Q: A tyrosine on a helix of the target, an amidohydrolase, lies among several side chains of a 64-residue minibinder.

The target sequence is MERVIAIKGGTVYTMEDKVLKDKVIIIKDGKIKEIANNIPENAEVIDARGKFIYPGLVDIHTHTGLWEEGIGREGYDGNEYTDPVTPHLRALDGINFLDRGFEEAKANGITTVNIMPGSANVIGGQGVAVKTTGEILLNPSGIKMALGENPRRVYRAQKRMPSTRMGSAFLMRKALIETQNYIKKKEKDKYLFDLKYEALSGLFEGKYPARIHAHRQDDIMTAIRIMEEFNIKAVIEHSTEGHFVADFLSKKGIPCALGPIITTRVKQELKFRTPETAKIYEEKGVLFAFTTDYPVIPIYGLQLSASIALQYGLSEEMALKAITINGAKILGLDKRIGSIKEGKDADIIITDGDILEPVTKILYTFINGEIVYEYKGPESLLM

The starting binder is RRYKNQKAYLAALFLRMVESPDNRWDASEIRDAIVSTFDPRPTDDERAALDELVRETRRLRRRR

A model of the two together, with the target as the first chain:
């Protein structure tokens, strides 16, 4: 007999343009089977009356498991400093799935993370989207690229390219031109196989986007210009100055990861960062999702990013979408996750209050219908 | 979500962050992250309230 779980009552923020009250969410085979009025016979009941229910949260830009907690330099596997162009590297091959970051994610209601190489290279390598239980959803989830300060700082110190914005742009174009040549040669030589160009070929086939770290508006514009030259789908990562070019982003249909919103320090390229970017993205029609860049900030910063943006004029509806369905859409996973809808994966959180309030606690986190976190009481101050 | 004044909202942020068992930041680092996140920066009165929370947190965490 198949196990049936019924989540009874509560206020359900579906992210399908509905808020439902006092329904029963019926879970079977790891899926949301039905949203009904009555509990099926022999169902295991979770009482959510007086509680709040959301889709599992989605963080589209992290280094979870790739920068391990608590082991110092041995746990830093995000940046390959030996070559500025490394599309053949896979984040999957550097992940420790036993890292505490996965438990922290589950405890804070994050059910899906996109894990990518760092930004030291112009092309860092392949990302992977996983549920925080370790289930692989997409591999690759995209090709991580970077413009701005980080690649230039690393390679200037080695007296290598890139040391300028022009050099970063050149290296990105060069890799893409070489990939076009590889694709053409492979039509005549089916034994030709190069892992670098196989990874980049997927961009031309539309299998996944380029995911491009860019803070400054001029670096954002350069990223888009290059990707248009090659007809490659792009997502702008961090998009710190995106408010200056939001009309352009909207017109071109370019999605953005926005964050981290919480910051502990400021680089020169972050000079014009503002907490108002999310509101401007909403006003201009830019598809965006918040992100933490975990472990740059703690993963609970995803919830708090939405809360802070609400204080700066973002609508409640968009604040919720930007930590759920919008990230799922940007990853290309919105048929499976990011909303509470019949037939989707049962990735669900239950909270003791409005998730946009900073002090709201996660009571339950479900992934594929299994409880992966349950709040046991206050553990504050034990640390 | 709608706090009557920003001081109350900043205190709520601080408490959420300091109570997390996963937090690597100490109380003063949490305050500094809050201060640098907001534009305009918190007022002198709002900052003083955060400083008081830092002192209170440190006192409670000294259990040795």
């Amino acid at each position: 007999m198949e196990r049936v779980i019924a989540i009874k009552g509560g206020t359900v923020y579906t992210m399908e343009d509905k808020v439902l009250k006092d329904k029963v969410i019926i879970i079977k085979d790891g899926k949301i089977k039905e949203i009904a009025n009555n509990i099926p016979e022999n169902a295991e009941v979770i009482d959510a009356r007086g509680k709040f229910i959301y889709p599992g949260l989605v963080d589209i830009h992290t280094h979870t498991g790739l920068w391990e907690e608590g082991i110092g330099r041995e746990g830093y596997d995000g940046n390959e400093y030996t070559d500025p162009v490394t599309p053949h590297l896979r984040a999957l091959d550097g992940i420790n799935f036993l890292d505490r970051g996965f438990e922290e994610a589950k405890a804070n209601g994050i059910t899906t993370v996109n894990i990518m190489p760092g930004s030291a290279n112009v092309i860092g390598g392949q990302g992977v989207a996983v549920k925080t239980t370790g289930e692989i959803l997409l591999n690759p989830s995209g090709i991580k690229m970077a413009l701005g300060e980080n690649p230039r700082r690393v390679y200037r110190a080695q007296k290598r390219m890139p040391s300028t914005r022009m050099g970063s742009a050149f290296l990105m174009r060069k890799a893409l031109i070489e990939t076009q040549n590889y694709i053409k040669k492979k039509e005549k030589d089916k034994y030709l196989f190069d892992l670098k160009y196989e990874a980049l070929s997927g961009l031309f086939e539309g299998k996944y986007p380029a995911r491009i770290h860019a803070h400054r508006q001029d670096d954002i514009m350069t990223a888009i210009r290059i990707m248009e030259e090659f007809n490659i789908k792009a997502v702008i990562e961090h998009s710190t100055e995106g408010h200056f070019v939001a009309d352009f982003l909207s017109k071109k249909g370019i999605p953005c990861a926005l964050g981290p919103i919480i910051t502990t320090r400021v680089k020169q390229e972050l000079k014009f960062r503002t907490p108002e970017t999310a509101k401007i993205y909403e006003e201009k029609g830019v598809l965006f999702a918040f992100t933490t860049d975990y472990p740059v900030i703690p993963i609970y910063g995803l919830q708090l990013s939405a809360s802070i943006a609400l204080q700066y004029g973002l609508s409640e509806e968009m604040a919720l979408k930007a930590i759920t369905i919008n990230g799922a859409k940007i990853l290309g996973l919105d048929k499976r996750i990011g909303s509470i809808k019949e037939g989707k994966d049962a990735d669900i959180i239950i909270t003791d209050g409005d998730i946009l309030e900073p002090v709201t606690k996660i009571l339950y986190t479900f992934i594929n219908g299994e409880i992966v976190y349950e709040y046991k009481g206050p553990e504050s101050l034990l640390m | 979500r709608r706090y009557k004044n920003q001081k109350a909202y900043l205190a709520a942020l601080f408490l959420r962050m300091v109570e997390s068992p996963d937090n690597r930041w100490d109380a003063s680092e949490i305050r500094d992250a809050i201060v640098s996140t907001f534009d305009p920066r918190p007022t002198d009165d709002e900052r003083a309230a955060l400083d008081e929370l830092v002192r209170e947190t440190r006192r409670l965490r000294r259990r040795r």

How do they meet?

A: The binder's first helix rests against that tyrosine, Tyr300, and the target's Leu304, Ile308 and Pro358. Its second helix meets the target loop around Thr263. All structures and binding effects here are computed predictions, not measurements. Each round makes replacements in the template, the best binder so far, and is compared with it.

Q: What comes of aspartate 39 to glutamate and arginine 61 to proline?

A: The pair is predicted to be neutral, so the template stays. In its loop, the longer Glu39 adds a hydrogen bond to target Thr274 while keeping the contacts with Pro275 and Tyr312, to no evident gain. Position 61, in the third helix, has no lasting target contact either way.

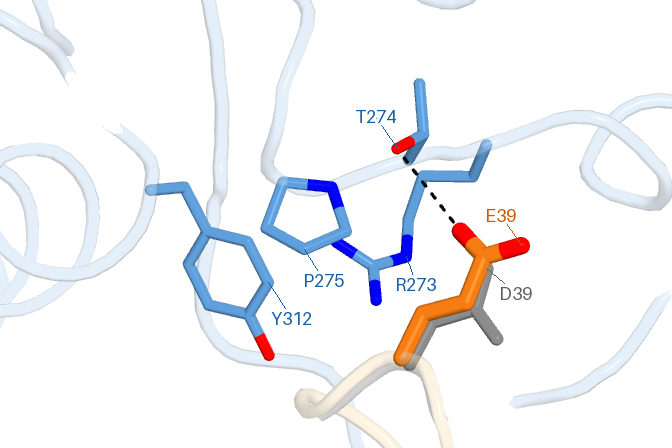
Aspartate 39 to glutamate near target Thr274, Pro275 and Tyr312, with the old side chain gray, the new orange and the target blue. The close-ups each come from a single predicted structure, whose polar contacts are dashed; the text counts only contacts that most of the models share.

Q: And alanine 12 to glycine, glutamate 19 to aspartate, aspartate 39 to alanine and arginine 63 to asparagine?

A: That design ranks worse and is dropped. Gly12 only grazes target Pro358, where alanine packs, and glycine may also loosen the first helix. Ala39 gives up target Pro275, while positions 19 and 63 contribute little contact before or after.

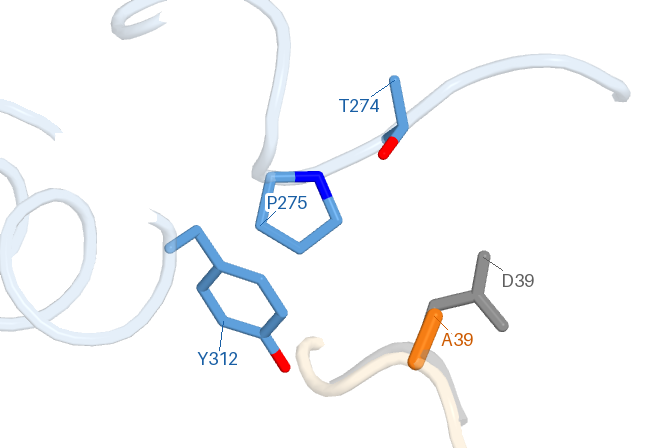
Aspartate 39 to alanine beside target Thr274, Pro275 and Tyr312.

Q: What about tyrosine 9 to phenylalanine with alanine 33 to valine?

A: The binder is more likely to bind, by the model, and becomes the template. Without the hydroxyl, Phe9 loses hydrogen bonds to target Ser307 and Ile308 but packs against both, along with Gln311 and Pro358. A nonpolar ring may suit that patch, though Val33, skimming the target's Thr263 loop, could also contribute. Binder Arg2 takes over from Arg1 the salt bridges to target Glu316 and Asp354.

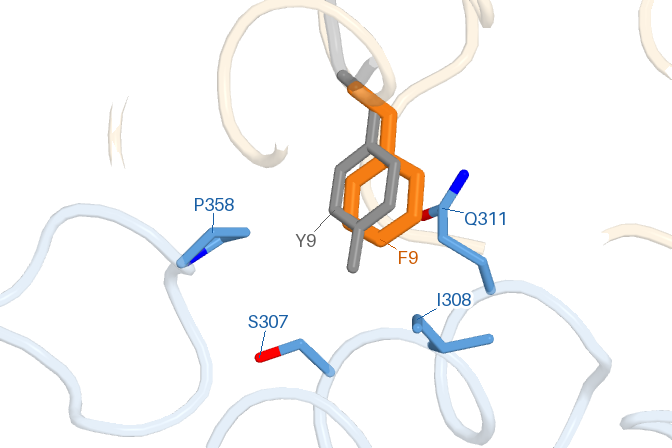
Tyrosine 9 to phenylalanine among target Ser307, Ile308, Gln311 and Pro358.

Q: How do methionine 17 to glutamate and aspartate 39 to serine fare?

A: They are predicted to destabilize the complex greatly and are discarded. Met17, in the first helix, lies against target Tyr300 and Leu304. Glutamate hydrogen-bonds to the tyrosine but leaves the leucine, and a charge is probably costly on so greasy a surface. Ser39 keeps the backbone bond to target Tyr312.

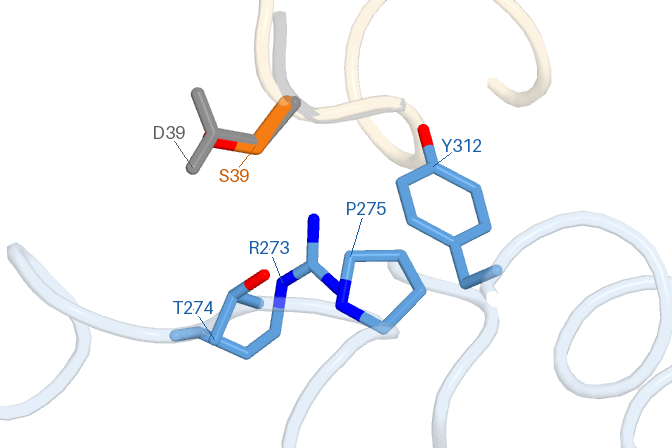
Aspartate 39 to serine near target Arg273, Thr274, Pro275 and Tyr312.

Q: What of arginine 2 to threonine, phenylalanine 9 to tyrosine, methionine 17 to tryptophan and asparagine 23 to phenylalanine?

A: The result ranks far worse, leaving the template in place. Thr2 loses its salt bridges, though binder Arg1 recovers those to target Glu316 and Asp354. Phe23 abandons asparagine's hydrogen bond to target Tyr300. Tyr9 regains its hydrogen bonds and Trp17 reaches additional target residues, Ile262 and Pro298, so added contacts alone do not make a better design.

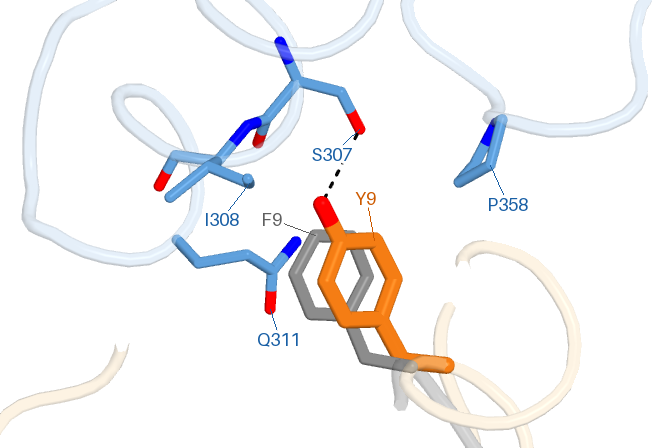
Phenylalanine 9 to tyrosine among target Ser307, Ile308, Gln311 and Pro358.

Q: And arginine 16 to lysine with aspartate 39 to serine?

A: The ranking is about the same, and neither is kept. Lys16, in the first helix, loses arginine's hydrogen bonds to target Asn108 and the Pro358 backbone but still lies along Tyr300, Leu304 and Pro358. A long, positively charged side chain may matter more than those bonds. Since Ser39 is tolerated here, Glu17 is the likelier cause of the earlier drop.

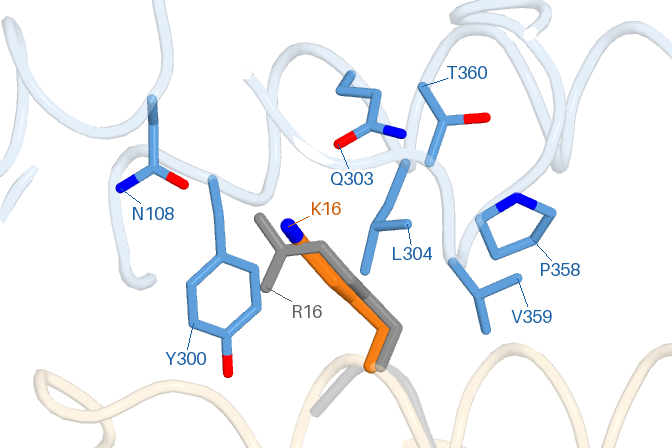
Arginine 16 to lysine near target Asn108, Tyr300, Leu304 and Pro358.

Q: What follows from arginine 2 to glutamine, leucine 13 to glycine, asparagine 23 to aspartate and serine 36 to aspartate?

A: This variant is far less likely to bind, by the model, and is set aside. It has no reliable placement, so only the old contacts offer clues. Glycine removes the first-helix side chain that packs on target Leu304, Ile308 and Pro358, and glutamine cannot form Arg2's salt bridges. The aspartates put charges where neutral residues hydrogen-bond to target Tyr300 and Thr263.

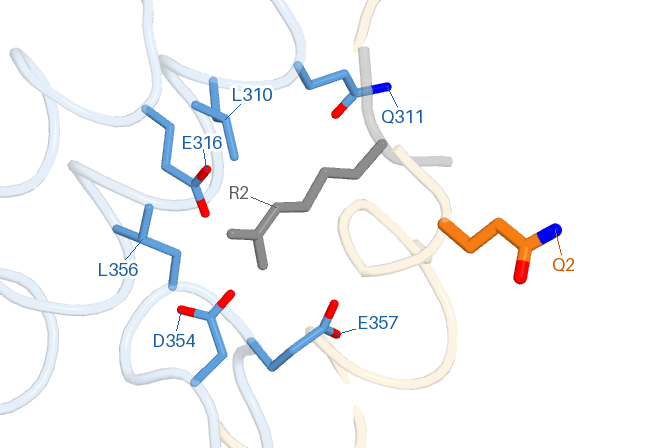
Arginine 2 to glutamine near target Leu310, Glu316, Asp354 and Glu357.

Q: How about arginine 16 to valine, valine 33 to histidine, phenylalanine 38 to glutamate and aspartate 39 to tyrosine?

A: The set is predicted to be strongly deleterious and is not kept. The binder sits differently, with Val16 touching target Ile297, Tyr300 and Leu304 but no longer Asn108 or Pro358. Glu38 trades packing on target Tyr312 for a backbone bond to it and a salt bridge to Arg273. His33 and Tyr39 make little contact. The shift makes blame hard to assign.

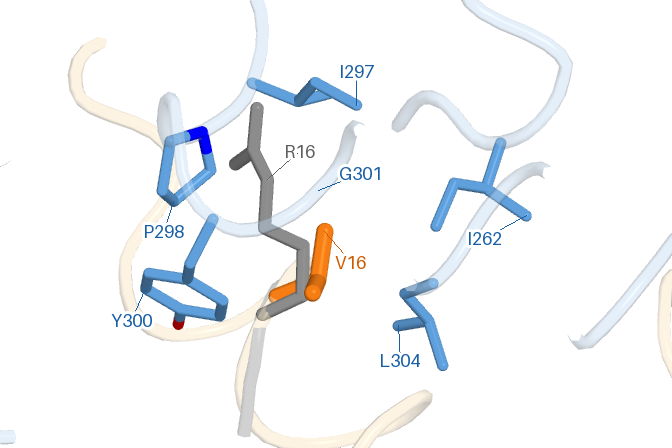
Arginine 16 to valine near target Ile297, Tyr300 and Leu304, with the old binder laid onto the new pose.

Q: What do serine 36 to asparagine and phenylalanine 38 to leucine do?

A: They leave the ranking essentially level, and the template stands. In the second helix, Asn36 loses serine's hydrogen bond to the target's Thr263 backbone but keeps its own backbone bond to Arg273. Leu38 packs on target Tyr312 as phenylalanine does, suggesting that a ring is unnecessary there.

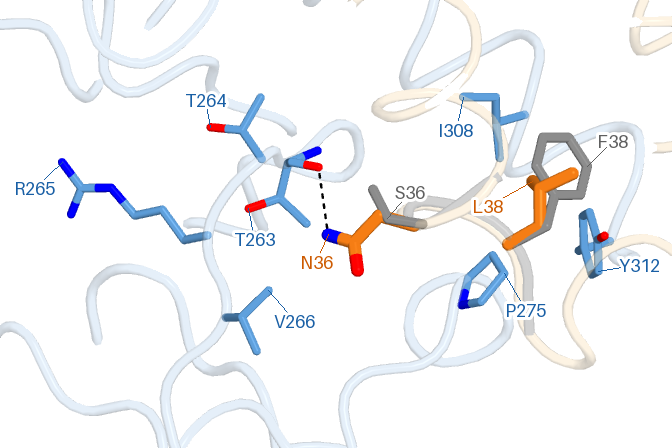
Serine 36 to asparagine and phenylalanine 38 to leucine near target Thr263, Pro275 and Tyr312.

Q: And arginine 2 to lysine, phenylalanine 9 to leucine, asparagine 23 to lysine and phenylalanine 38 to alanine?

A: These rank much worse and are dropped. Lys2 preserves salt bridges to target Glu316 and Asp354, but Leu9 packs only on Gln311, losing Ser307, Ile308 and Pro358. Ala38 scarcely reaches target Tyr312, and Lys23 leaves Tyr300. Thinner packing plausibly accounts for part of the loss.

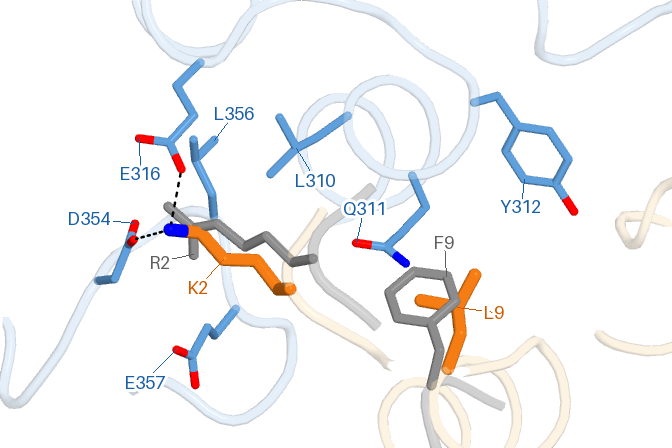
Arginine 2 to lysine and phenylalanine 9 to leucine near target Gln311, Glu316 and Asp354.

Q: What about arginine 1 to alanine, alanine 12 to tyrosine, methionine 17 to valine and proline 40 to glutamate?

A: Binding becomes far less likely, by the model, so the template is unchanged. No dependable arrangement emerges. Tyrosine may be too bulky where Ala12 meets target Pro358, and valine too short to span Tyr300 and Leu304. The loop residues Arg1 and Pro40 have only peripheral contacts to lose, with target Gln311 and Tyr312.

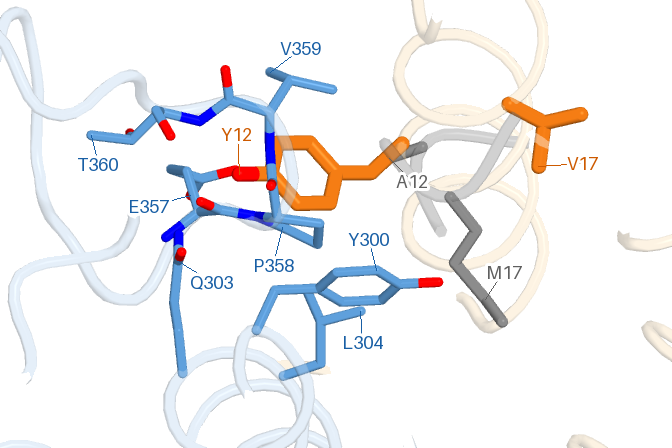
Alanine 12 to tyrosine and methionine 17 to valine near target Tyr300, Leu304 and Pro358, with the variant laid onto the template's pose.

Q: How does phenylalanine 9 to leucine fare with arginine 16 to leucine?

A: The pair is predicted to destabilize the complex severely and is discarded. The binder cannot be placed with confidence. Both original side chains rest on target Pro358, and leucine offers neither Phe9's broad ring nor Arg16's reach and charge. Either loss, or both, could be responsible.

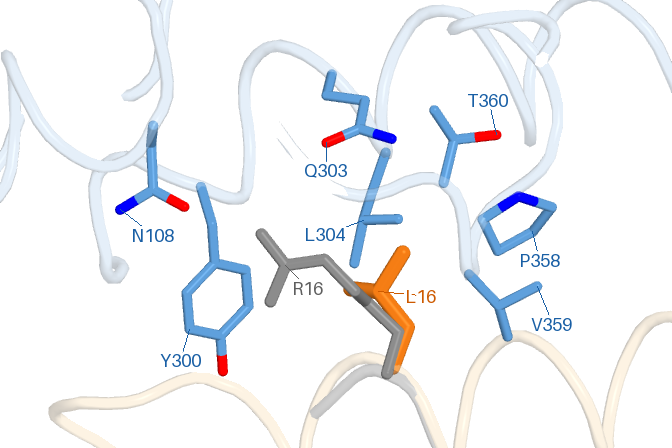
Arginine 16 to leucine near target Asn108, Tyr300 and Pro358, with the variant laid onto the template's pose.

Q: What comes of arginine 2 to valine, arginine 24 to tyrosine, phenylalanine 38 to leucine and arginine 41 to tyrosine?

A: The combination is predicted to be beneficial and becomes the template. Tyr24, in a loop, swaps a salt bridge to target Glu69 for a hydrogen bond, bonds to the Pro295 backbone, and packs on Pro295, Ile297 and Pro298. Where Arg41 has no lasting contact, Tyr41 packs on target Pro275 and Tyr312 and hydrogen-bonds to Glu276. Leu38 stays on Tyr312, and Val2 keeps target Leu310 but sheds the salt bridges. The tyrosines plausibly drive the gain, since rings pack well on prolines, but neither is tested alone.

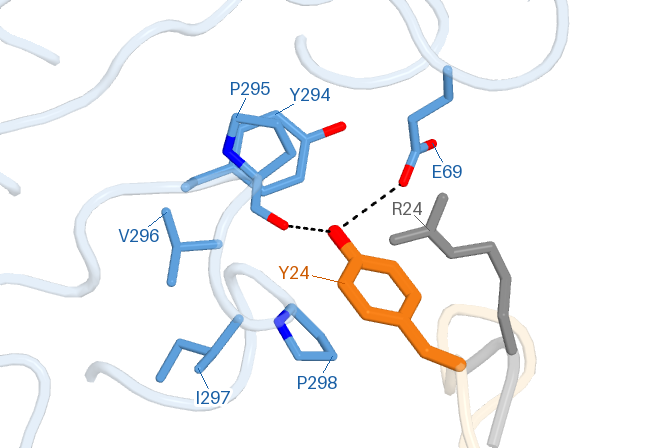
Arginine 24 to tyrosine beside target Glu69, Pro295, Ile297 and Pro298.

Q: And valine 2 to glutamine, arginine 16 to glycine, tyrosine 24 to glycine and leucine 38 to glutamate?

A: The design ranks far worse and is dropped. It has no trustworthy pose. The glycines remove side chains that cover the target's Tyr300 and Pro295 patches, while polar residues replace the nonpolar ones on target Leu310 and Tyr312.

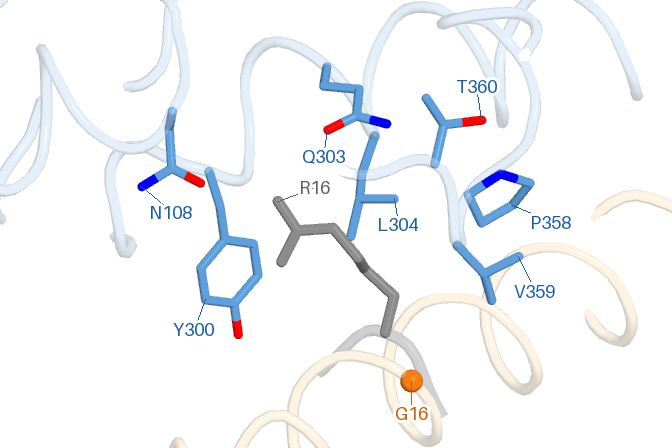
Arginine 16 to glycine near target Asn108, Tyr300 and Pro358, with the variant laid onto the template's pose.

Q: Which design is best overall?

A: The one carrying Val2, Phe9, Tyr24, Val33, Leu38 and Tyr41. It ranks better than the start, with a confidently predicted interface.

Its sequence is RVYKNQKAFLAALFLRMVESPDNYWDASEIRDVIVSTLDPYPTDDERAALDELVRETRRLRRRR

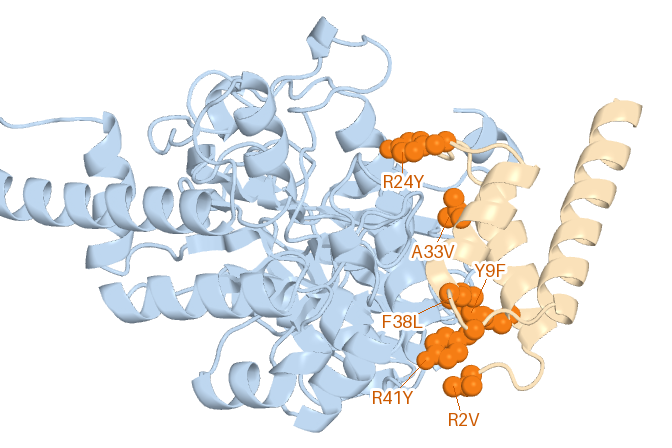
The final complex, with the target pale blue, the binder pale orange and side chains that differ from the start as orange spheres.

Q: What does this target want from a binder?

A: The predictions favor a first helix that covers target Tyr300, Leu304, Ile308 and Pro358, using Phe9, a small Ala12, nonpolar Leu13 and Met17, and a long, positive residue at 16. Asn23 hydrogen-bonds to target Tyr300, while binder Trp25 and Thr37 hold the region around Thr263. Tyrosines at 24 and 41 appear to suit the target's proline-bearing loops, and leucine or phenylalanine at 38 suits its Tyr312. Position 39 tolerates some variation, and the salt bridges at 2 seem dispensable.

Mostly on the evidence of combined replacements, the predictions disfavor glycine at packing positions, bulk at 12, leucine at 9, shorter uncharged residues at 16, and negative charge at 17 or 38.